Side-chain swaps in a nanobody modelled against a STAS domain protein

The surface covered by the binder lay on a STAS domain-containing protein from Streptomyces zhihengii. It comprised several strands, neighbouring loops and parts of two helices, with a mix of hydrophobic and polar side chains. All structures and binding outcomes described here were computed, and none came from an experiment.

Target sequence: MCEQTVPKAQDTMALAGFPLPQEPVLDAYTEHGVQVLILYGDADHTHRTTLEAAFTAAWATGRRLVVDVTQLTYADETLHGLLLTTRTHTRLVLSGTLPPVLRDRIDIAGTERFLPTAPSITAAITLIRDMP

Starting nanobody sequence: QVQLQESGGGLVQAGGSLRLSCAASGRTFSDYIAGWFRQAPGKEREFVATVFPKSGRTVYADFVKGRFTLSRDNAKNMVYLQMNSLKPEDTAVYYCGARDIRRSSSTDPSGVYWGQGTQVTVSS

In silico complex, binder last:
Amino acid sequence: MCEQTVPKAQDTMALAGFPLPQEPVLDAYTEHGVQVLILYGDADHTHRTTLEAAFTAAWATGRRLVVDVTQLTYADETLHGLLLTTRTHTRLVLSGTLPPVLRDRIDIAGTERFLPTAPSITAAITLIRDMP
Amino acid sequence: QVQLQESGGGLVQAGGSLRLSCAASGRTFSDYIAGWFRQAPGKEREFVATVFPKSGRTVYADFVKGRFTLSRDNAKNMVYLQMNSLKPEDTAVYYCGARDIRRSSSTDPSGVYWGQGTQVTVSS
């Protein structure tokens, strides 16, 4: 008795758009004095070096940080830990709908109060600029 | 809605060069990840190169680094792929693609647009 498995998420992403299978960072830029980091696909331990470099570069700007998670399909404790570490260096807001796995990690760890969210990059920029 | 038209394909001998162009209409590339993909007969469409709309950062597939250069001209609403040192393995239909950076999900195909393709043939 064999079950046909569904295609892996990365296969689906390759068919849907511009997959960067070895690149979990889609873009990084400054808008209205806020640093924006757009994540993509699998933000996990297999991409630790790339993720660490991107977050380090982001907080090195000295600007507050919006991290867009809308385009993530997976995340593990690597991303969750980087978010918490980054928050000790600068103000941080998550933009977009949290992928279920990241939301679950935040809920289980009880870290929601450290990782405020907004529904879009524009909303996140407004929110973060108004923070004390 | 963005509409994309590729040009510049053709037949070239190995070691030669071609420059592919992609013109956008309807909307500008300034809000899109833009780039090139290719598909050889019997193979899956594969990533070649992209440029990001805000940072201007370029990303290349490992097999084409050093030989191809992607550039963007926002004023003319154009994206170019300069292909040098072409090999017979580069023979494929080359597609310009654009992905709306503001779409909410990486699995949502509604923000992805493709051109009709341009044939590149590299002879030995």
């Amino acid at each position: 008795m064999c079950e046909q498995t569904v295609p892996k998420a990365q296969d689906t992403m390759a068919l849907a758009g511009f997959p960067l299978p070895q690149e979990p960072v889609l873009d990084a830029y400054t808008e209205h004095g806020v640093q924006v980091l757009i994540l993509y696909g699998d933000a996990d331990h297999t991409h630790r070096t790339t993720l660490e470099a991107a977050f380090t570069a982001a907080w090195a700007t000295g600007r507050r940080l919006v991290v867009d998670v809308t385009q993530l399909t997976y995340a593990d404790e690597t991303l969750h830990g980087l978010l918490l570490t980054t928050r000790t260096h600068t103000r941080l807001v998550l933009s977009g709908t949290l992928p279920p796995v990241l939301r679950d990690r935040i809920d289980i760890a009880g870290t929601e109060r450290f990782l405020p969210t907004a529904p879009s990059i524009t909303a996140a920029i407004t929110l973060i600029r108004d923070m004390p | 809605q963005v509409q994309l038209q590729e040009s510049g394909g053709g037949l070239v001998q190995a070691g030669g060069s071609l420059r592919l162009s992609c013109a956008a209409s309807g909307r500008t590339f300034s809000d899109y990840i833009a780039g090139w993909f290719r598909q050889a007969p019997g193979k899956e469409r594969e990533f070649v190169a992209t440029v990001f709309p805000k940072s201007g950062r370029t990303v290349y597939a490992d097999f084409v680094k050093g030989r191809f250069t992607l550039s963007r001209d926002n004023a003319k609403n154009m994206v170019y792929l300069q292909m040098n040192s072409l090999k017979p393995e580069d023979t494929a239909v080359y597609y310009c693609g654009a992905r709306d950076i503001r779409r909410s999900s990486s699995t949502d195909p509604s923000g992805v647009y493709w051109g009709q393709g341009t044939q590149v043939t590299v002879s030995s």

Residues were numbered sequentially along each chain, without an antibody numbering scheme. Each variant was built on and compared with the template, the best design up to that point. Swaps always refer to the nanobody, whose binding loops are CDR1, CDR2 and CDR3. The starting design had no reliable placement on the target.

The first variant combined I33Y in CDR1 with P53R in CDR2, where neither original residue had assignable contacts. Computed binding went down, and both swaps were discarded. The placement remained uncertain, leaving no contacts to explain the decline.

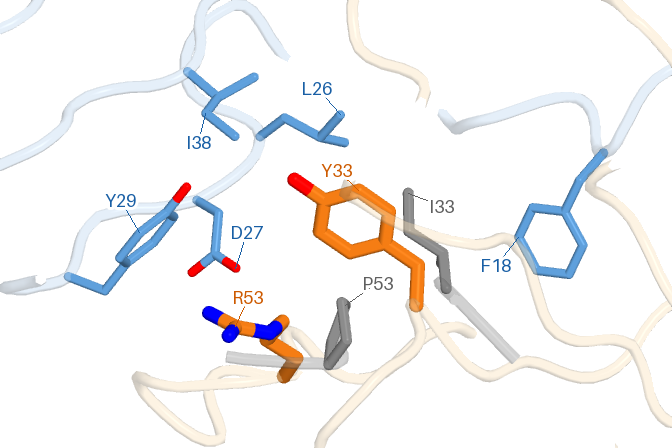
I33Y and P53R are shown near target Phe18, Asp27 and Tyr29, with old side chains gray, new ones orange and target residues blue. In every panel, a dashed line is a polar contact in that particular model; the description keeps to bonds found in a majority of the models.

R99M replaced a charged CDR3 arginine, whose partners were likewise unknown, with a neutral methionine. Predicted binding was essentially unchanged, and the template kept arginine. This variant also lacked a dependable pose, so it said little about the position.

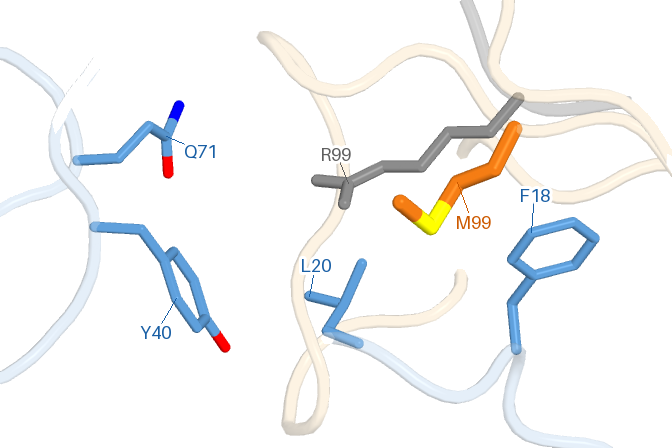
R99M is shown with target Phe18, Leu20, Tyr40 and Gln71.

G97E put an acidic side chain at the base of CDR3, where the glycine had no established contacts. The swap was predicted to weaken binding and was dropped. Glutamate may have crowded the foot of the loop, but there was no trustworthy pose to confirm this.

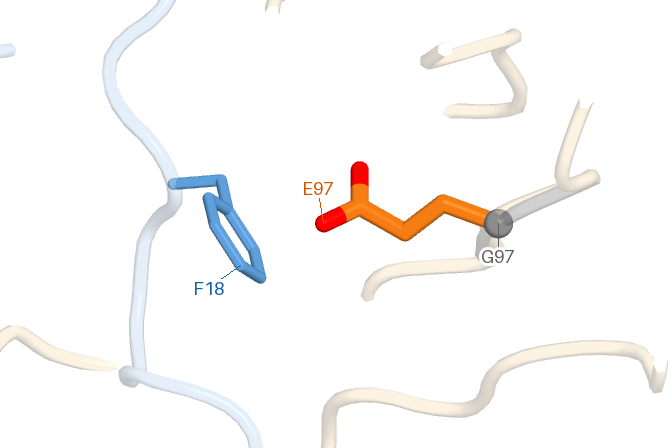
G97E is shown near target Phe18, with the old binder laid onto the new pose.

R102W exchanged another CDR3 arginine of unknown contacts for tryptophan. Computed binding went up, and this variant became the template. A credible pose emerged, with the tryptophan against target Ile38, Asp68, Gln71 and Ile121. Its broad, rigid ring probably covered the two isoleucines better than a flexible, charged chain could, anchoring the loop.

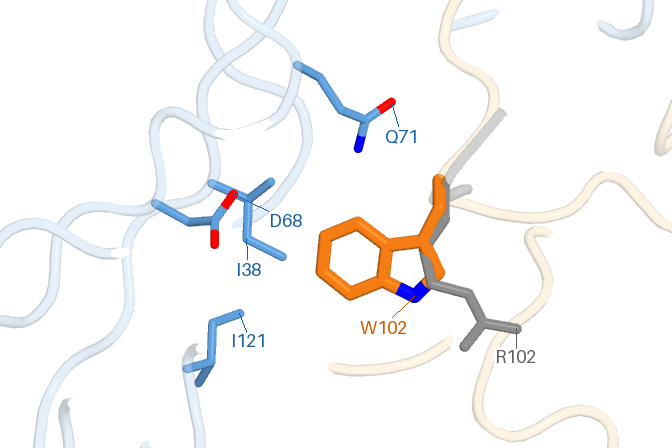
R102W is shown with target Ile38, Asp68, Gln71 and Ile121, with the old binder laid onto the new pose.

T50G and F52M were made together in CDR2. Binder Thr50 had rested on target Phe18, and binder Phe52 on target Pro21 and Asp27. Predicted binding stayed about level, and neither swap was kept. The glycine made no steady contact, the methionine reached only Asp27, and the pose shifted, separating binder Ser104 from target Tyr40 and Gln71. The contacts did not explain why these losses cost so little.

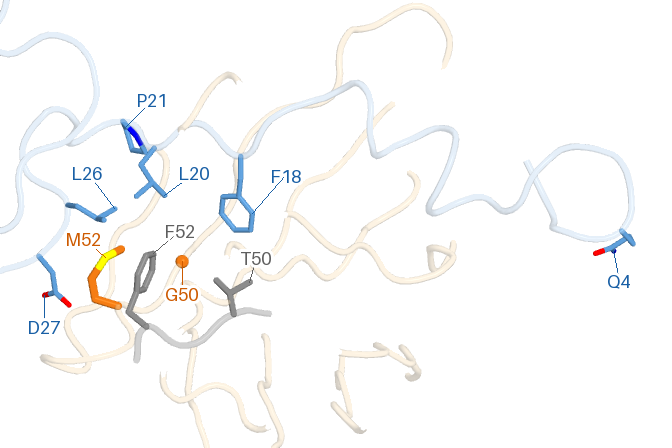
T50G and F52M are shown with target Phe18, Pro21 and Asp27.

F52Y added a hydroxyl to the same CDR2 ring, which lay against target Pro21 and Asp27. It was predicted to destabilize the complex and was set aside. The tyrosine met target Pro24 and Asp27 in a shifted pose. Binder framework residues Phe47 and Tyr95 gained packing, while binder Ser104 again lost target Tyr40 and its hydrogen bonds to Gln71. The longer, more polar side chain may have fitted poorly beside Pro21, although the earlier variant had lost these same contacts without a penalty.

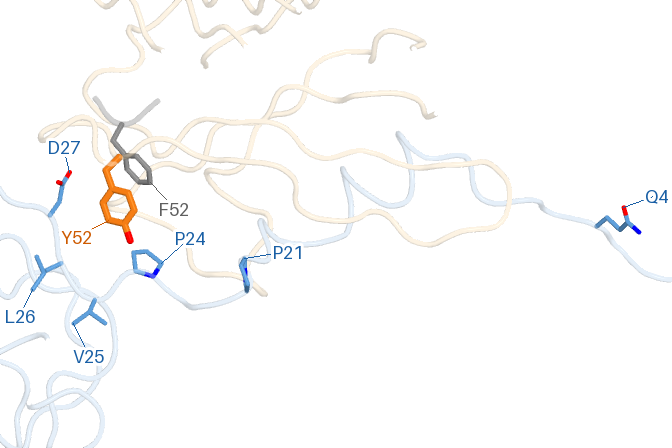
F52Y is shown with target Pro21, Pro24 and Asp27.

G35V introduced a branched side chain in CDR1, where the glycine only grazed target Phe18. Computed binding fell sharply, and glycine was retained. The variant could no longer be placed reliably. Valine probably filled space needed by the Phe18 ring, or disturbed the nanobody's own packing.

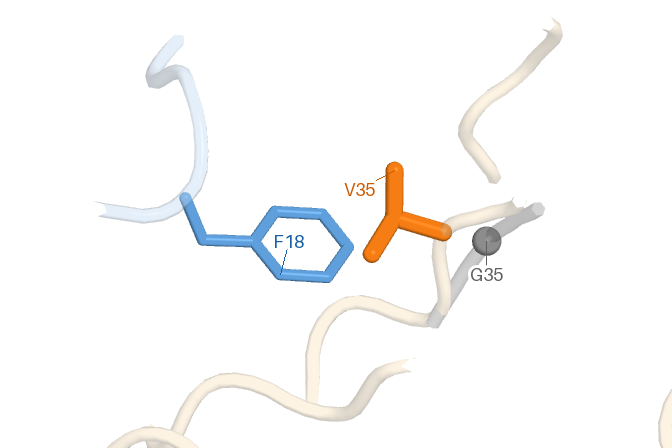
G35V is shown near target Phe18, with the variant laid onto the earlier design's pose.

Another variant combined S30R in CDR1, K54R in CDR2 and S105R in CDR3. Binder Ser30 had no steady contact, and Ser105 just brushed target Leu20. Binder Lys54 lay on target Tyr29 and made a backbone hydrogen bond to Asp27. The set was predicted to strengthen binding, and all three swaps entered the template. Binder Arg30 and Arg54 both formed salt bridges with target Glu31, and Arg54 packed against and hydrogen-bonded to Tyr29. Binder Arg105 found no steady partner, and Ser104 lost its packing on target Tyr40. Charge pairing with Glu31 was a plausible source of the gain, but no single swap could be credited.

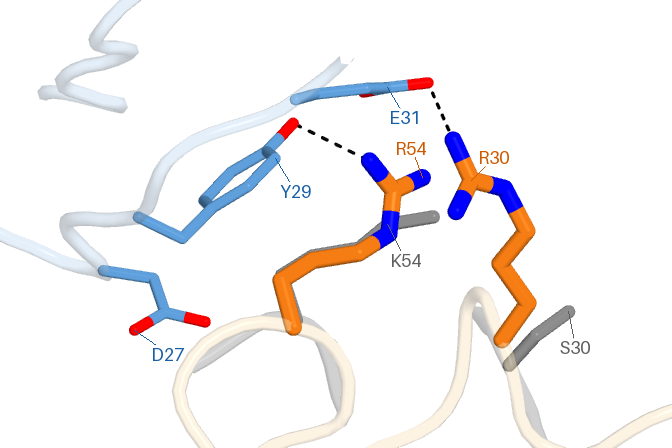
S30R and K54R are shown with target Asp27, Tyr29 and Glu31.

T28S in CDR1 was then paired with F52L in CDR2. Binder Thr28 had no lasting contact, whereas Phe52 still touched target Pro21 and Asp27. Computed binding rose, and the pair was carried forward. The serine made no steady contact either, and the leucine kept both partners. A backbone hydrogen bond to target Gln71 passed from binder Ile101 to Trp102. Compact, nonpolar leucine may have suited the space beside Pro21, though its effect could not be separated from that of T28S.

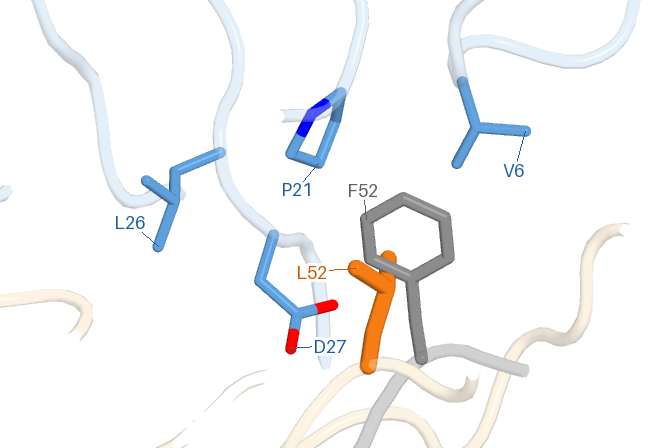
F52L is shown with target Pro21, Leu26 and Asp27.

R54G removed the CDR2 side chain that packed on and hydrogen-bonded to target Tyr29, at a position that also made a backbone hydrogen bond to Asp27. The swap was predicted to weaken binding greatly, so arginine stayed. Glycine kept only the Asp27 bond. The pose shifted, and binder Trp102 lost its packing on target Gln71, although binder Ile101 regained its bond there. A long side chain on Tyr29 apparently helped hold the nanobody in register, and glycine may also have loosened the loop.

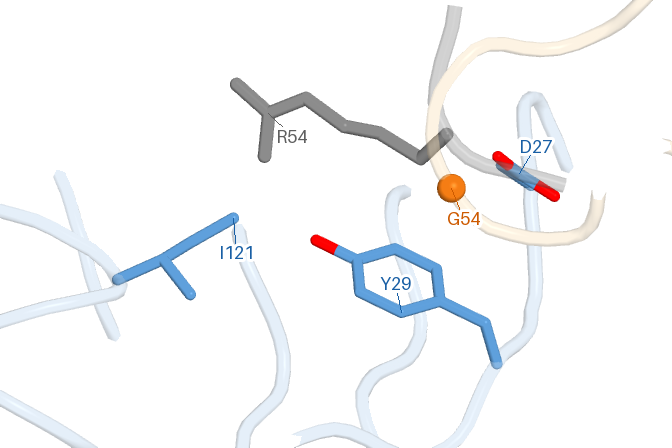
R54G is shown with target Asp27 and Tyr29.

S104V altered a CDR3 serine whose contact was a backbone hydrogen bond to target Gln71. This swap was predicted to stabilize the complex and joined the template. Valine preserved the bond and added packing against target Leu20, Tyr40 and Gln71, while binder Arg105 gained a hydrogen bond to the backbone of target Thr70. The branched, nonpolar side chain probably filled a hydrophobic patch that serine had left poorly covered.

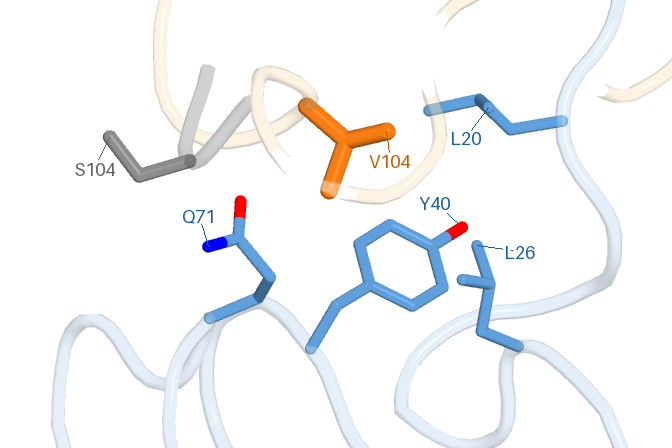
S104V is shown with target Leu20, Tyr40 and Gln71, with the old binder laid onto the new pose.

R99D reversed the charge of a CDR3 arginine that by then lay on target Phe18 and Leu20 and hydrogen-bonded to the Phe18 backbone. Computed binding dropped steeply, and the template was left as it was. The aspartate touched target Leu15 and Phe18 but lost Leu20 and the hydrogen bond. In the shifted pose, binder Trp102 and Arg105 lost bonds to target Gln71 and Thr70, respectively, while binder Arg54 regained target Glu31 and binder Ile101 bonded to Gln71. A short, acidic side chain probably suited this nonpolar patch poorly. Methionine's earlier neutral result was compatible with a need for length, though it came without a reliable pose.

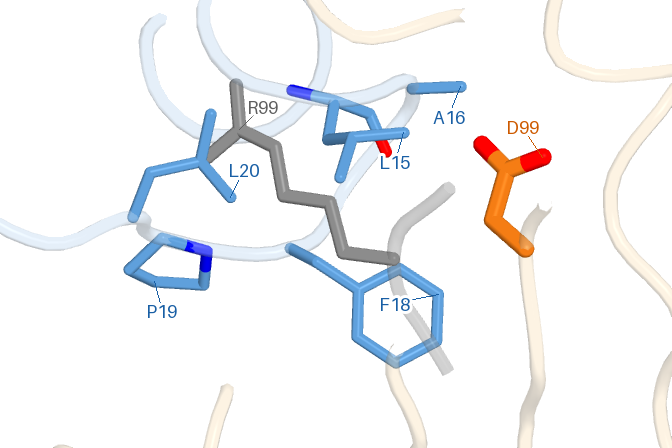
R99D is shown with target Leu15, Phe18 and Leu20.

I101W enlarged a CDR3 residue that rested on target Leu26. Predicted binding went down, and isoleucine was kept. The tryptophan reached target Leu26, Asp27 and Ile38 and made a backbone hydrogen bond to Gln71. However, binder Arg54 lost its bond to Asp27, and binder Trp102 lost both its packing on target Asp68 and its bond to Gln71. The added bulk seemed to make its contacts at the expense of its neighbours.

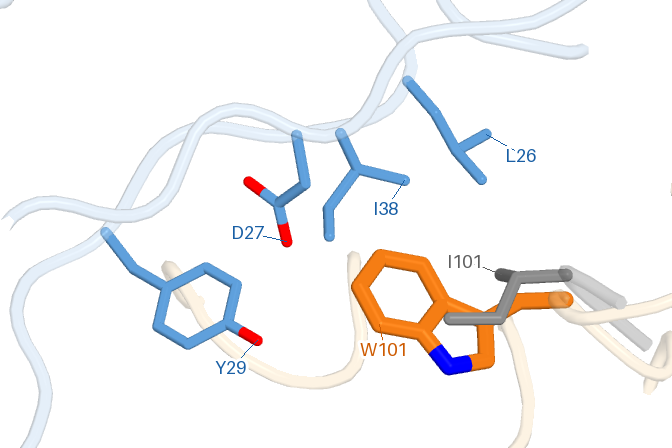
I101W is shown with target Leu26, Asp27 and Ile38.

R103F, R105I and V112L were combined in CDR3. Binder Arg103 had made a backbone hydrogen bond to target Gln71, Arg105 had packed on Gln71 and bonded to the target Thr70 backbone, and Val112 had touched target Phe18. The combination was predicted to destabilize the complex severely and was discarded. No dependable pose remained. Loss of the Arg105 bond, removal of positive charge or crowding at Phe18 could each have contributed.

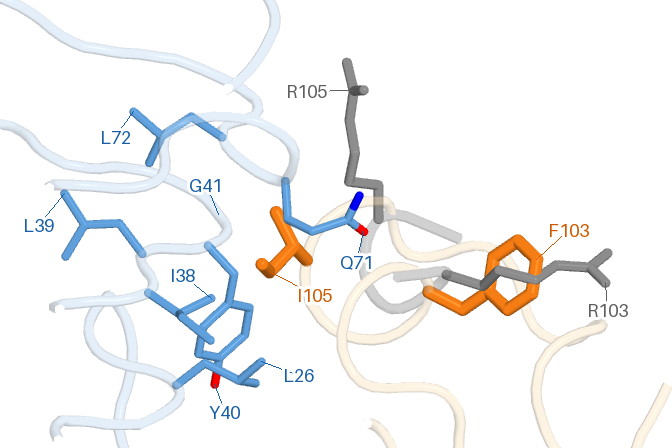
R103F and R105I are shown near target Tyr40 and Gln71, with the variant laid onto the earlier design's pose.

R57N in CDR2 was tested with R103Y in CDR3. Binder Arg57 had no steady partner, and Arg103 made its backbone hydrogen bond to target Gln71. Computed binding hardly moved, and neither swap was adopted. The asparagine made no steady contact, the tyrosine only skimmed Gln71, and binder Arg105 lost its bond to target Thr70. This suggested that neither replaced arginine, nor that bond, was essential by itself.

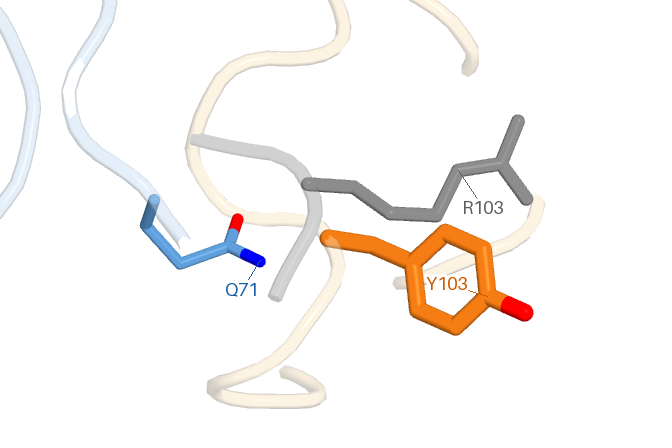
R103Y is shown with target Gln71.

The best design overall was the template produced by S104V, carrying T28S, S30R, F52L, K54R, R102W, S104V and S105R. It had a confidently modelled interface, and its predicted binding was far stronger than that of the start.

Final nanobody sequence: QVQLQESGGGLVQAGGSLRLSCAASGRSFRDYIAGWFRQAPGKEREFVATVLPRSGRTVYADFVKGRFTLSRDNAKNMVYLQMNSLKPEDTAVYYCGARDIWRVRSTDPSGVYWGQGTQVTVSS

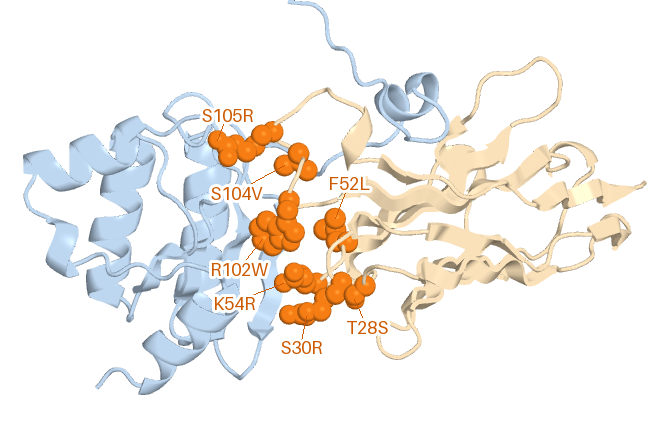
The whole final complex is shown with the target pale blue, the binder pale orange and the side chains that differ from the start as orange spheres.

Taken together, the predictions favored a large aromatic at binder position 102, against target Ile38 and Ile121, and a small hydrophobic residue at 104, against target Leu20 and Tyr40. Backbone hydrogen bonds tied this stretch of CDR3 to target Gln71. They also favored long side chains at binder positions 54 and 99, where arginines engaged target Tyr29 and Phe18, respectively. Binder Arg30 beside target Glu31 and binder Leu52 beside target Pro21 were supported only as parts of combined swaps. Target Phe18 and Pro19 were enclosed by a largely nonpolar binder surface that included Ile33, Phe37, Phe47, Thr50, Val112 and Trp114. On the binder, the predictions argued against added bulk at 35 and 101, tyrosine at 52, glycine at 54, acidic residues at 97 and 99, and simultaneous hydrophobic swaps at 103, 105 and 112.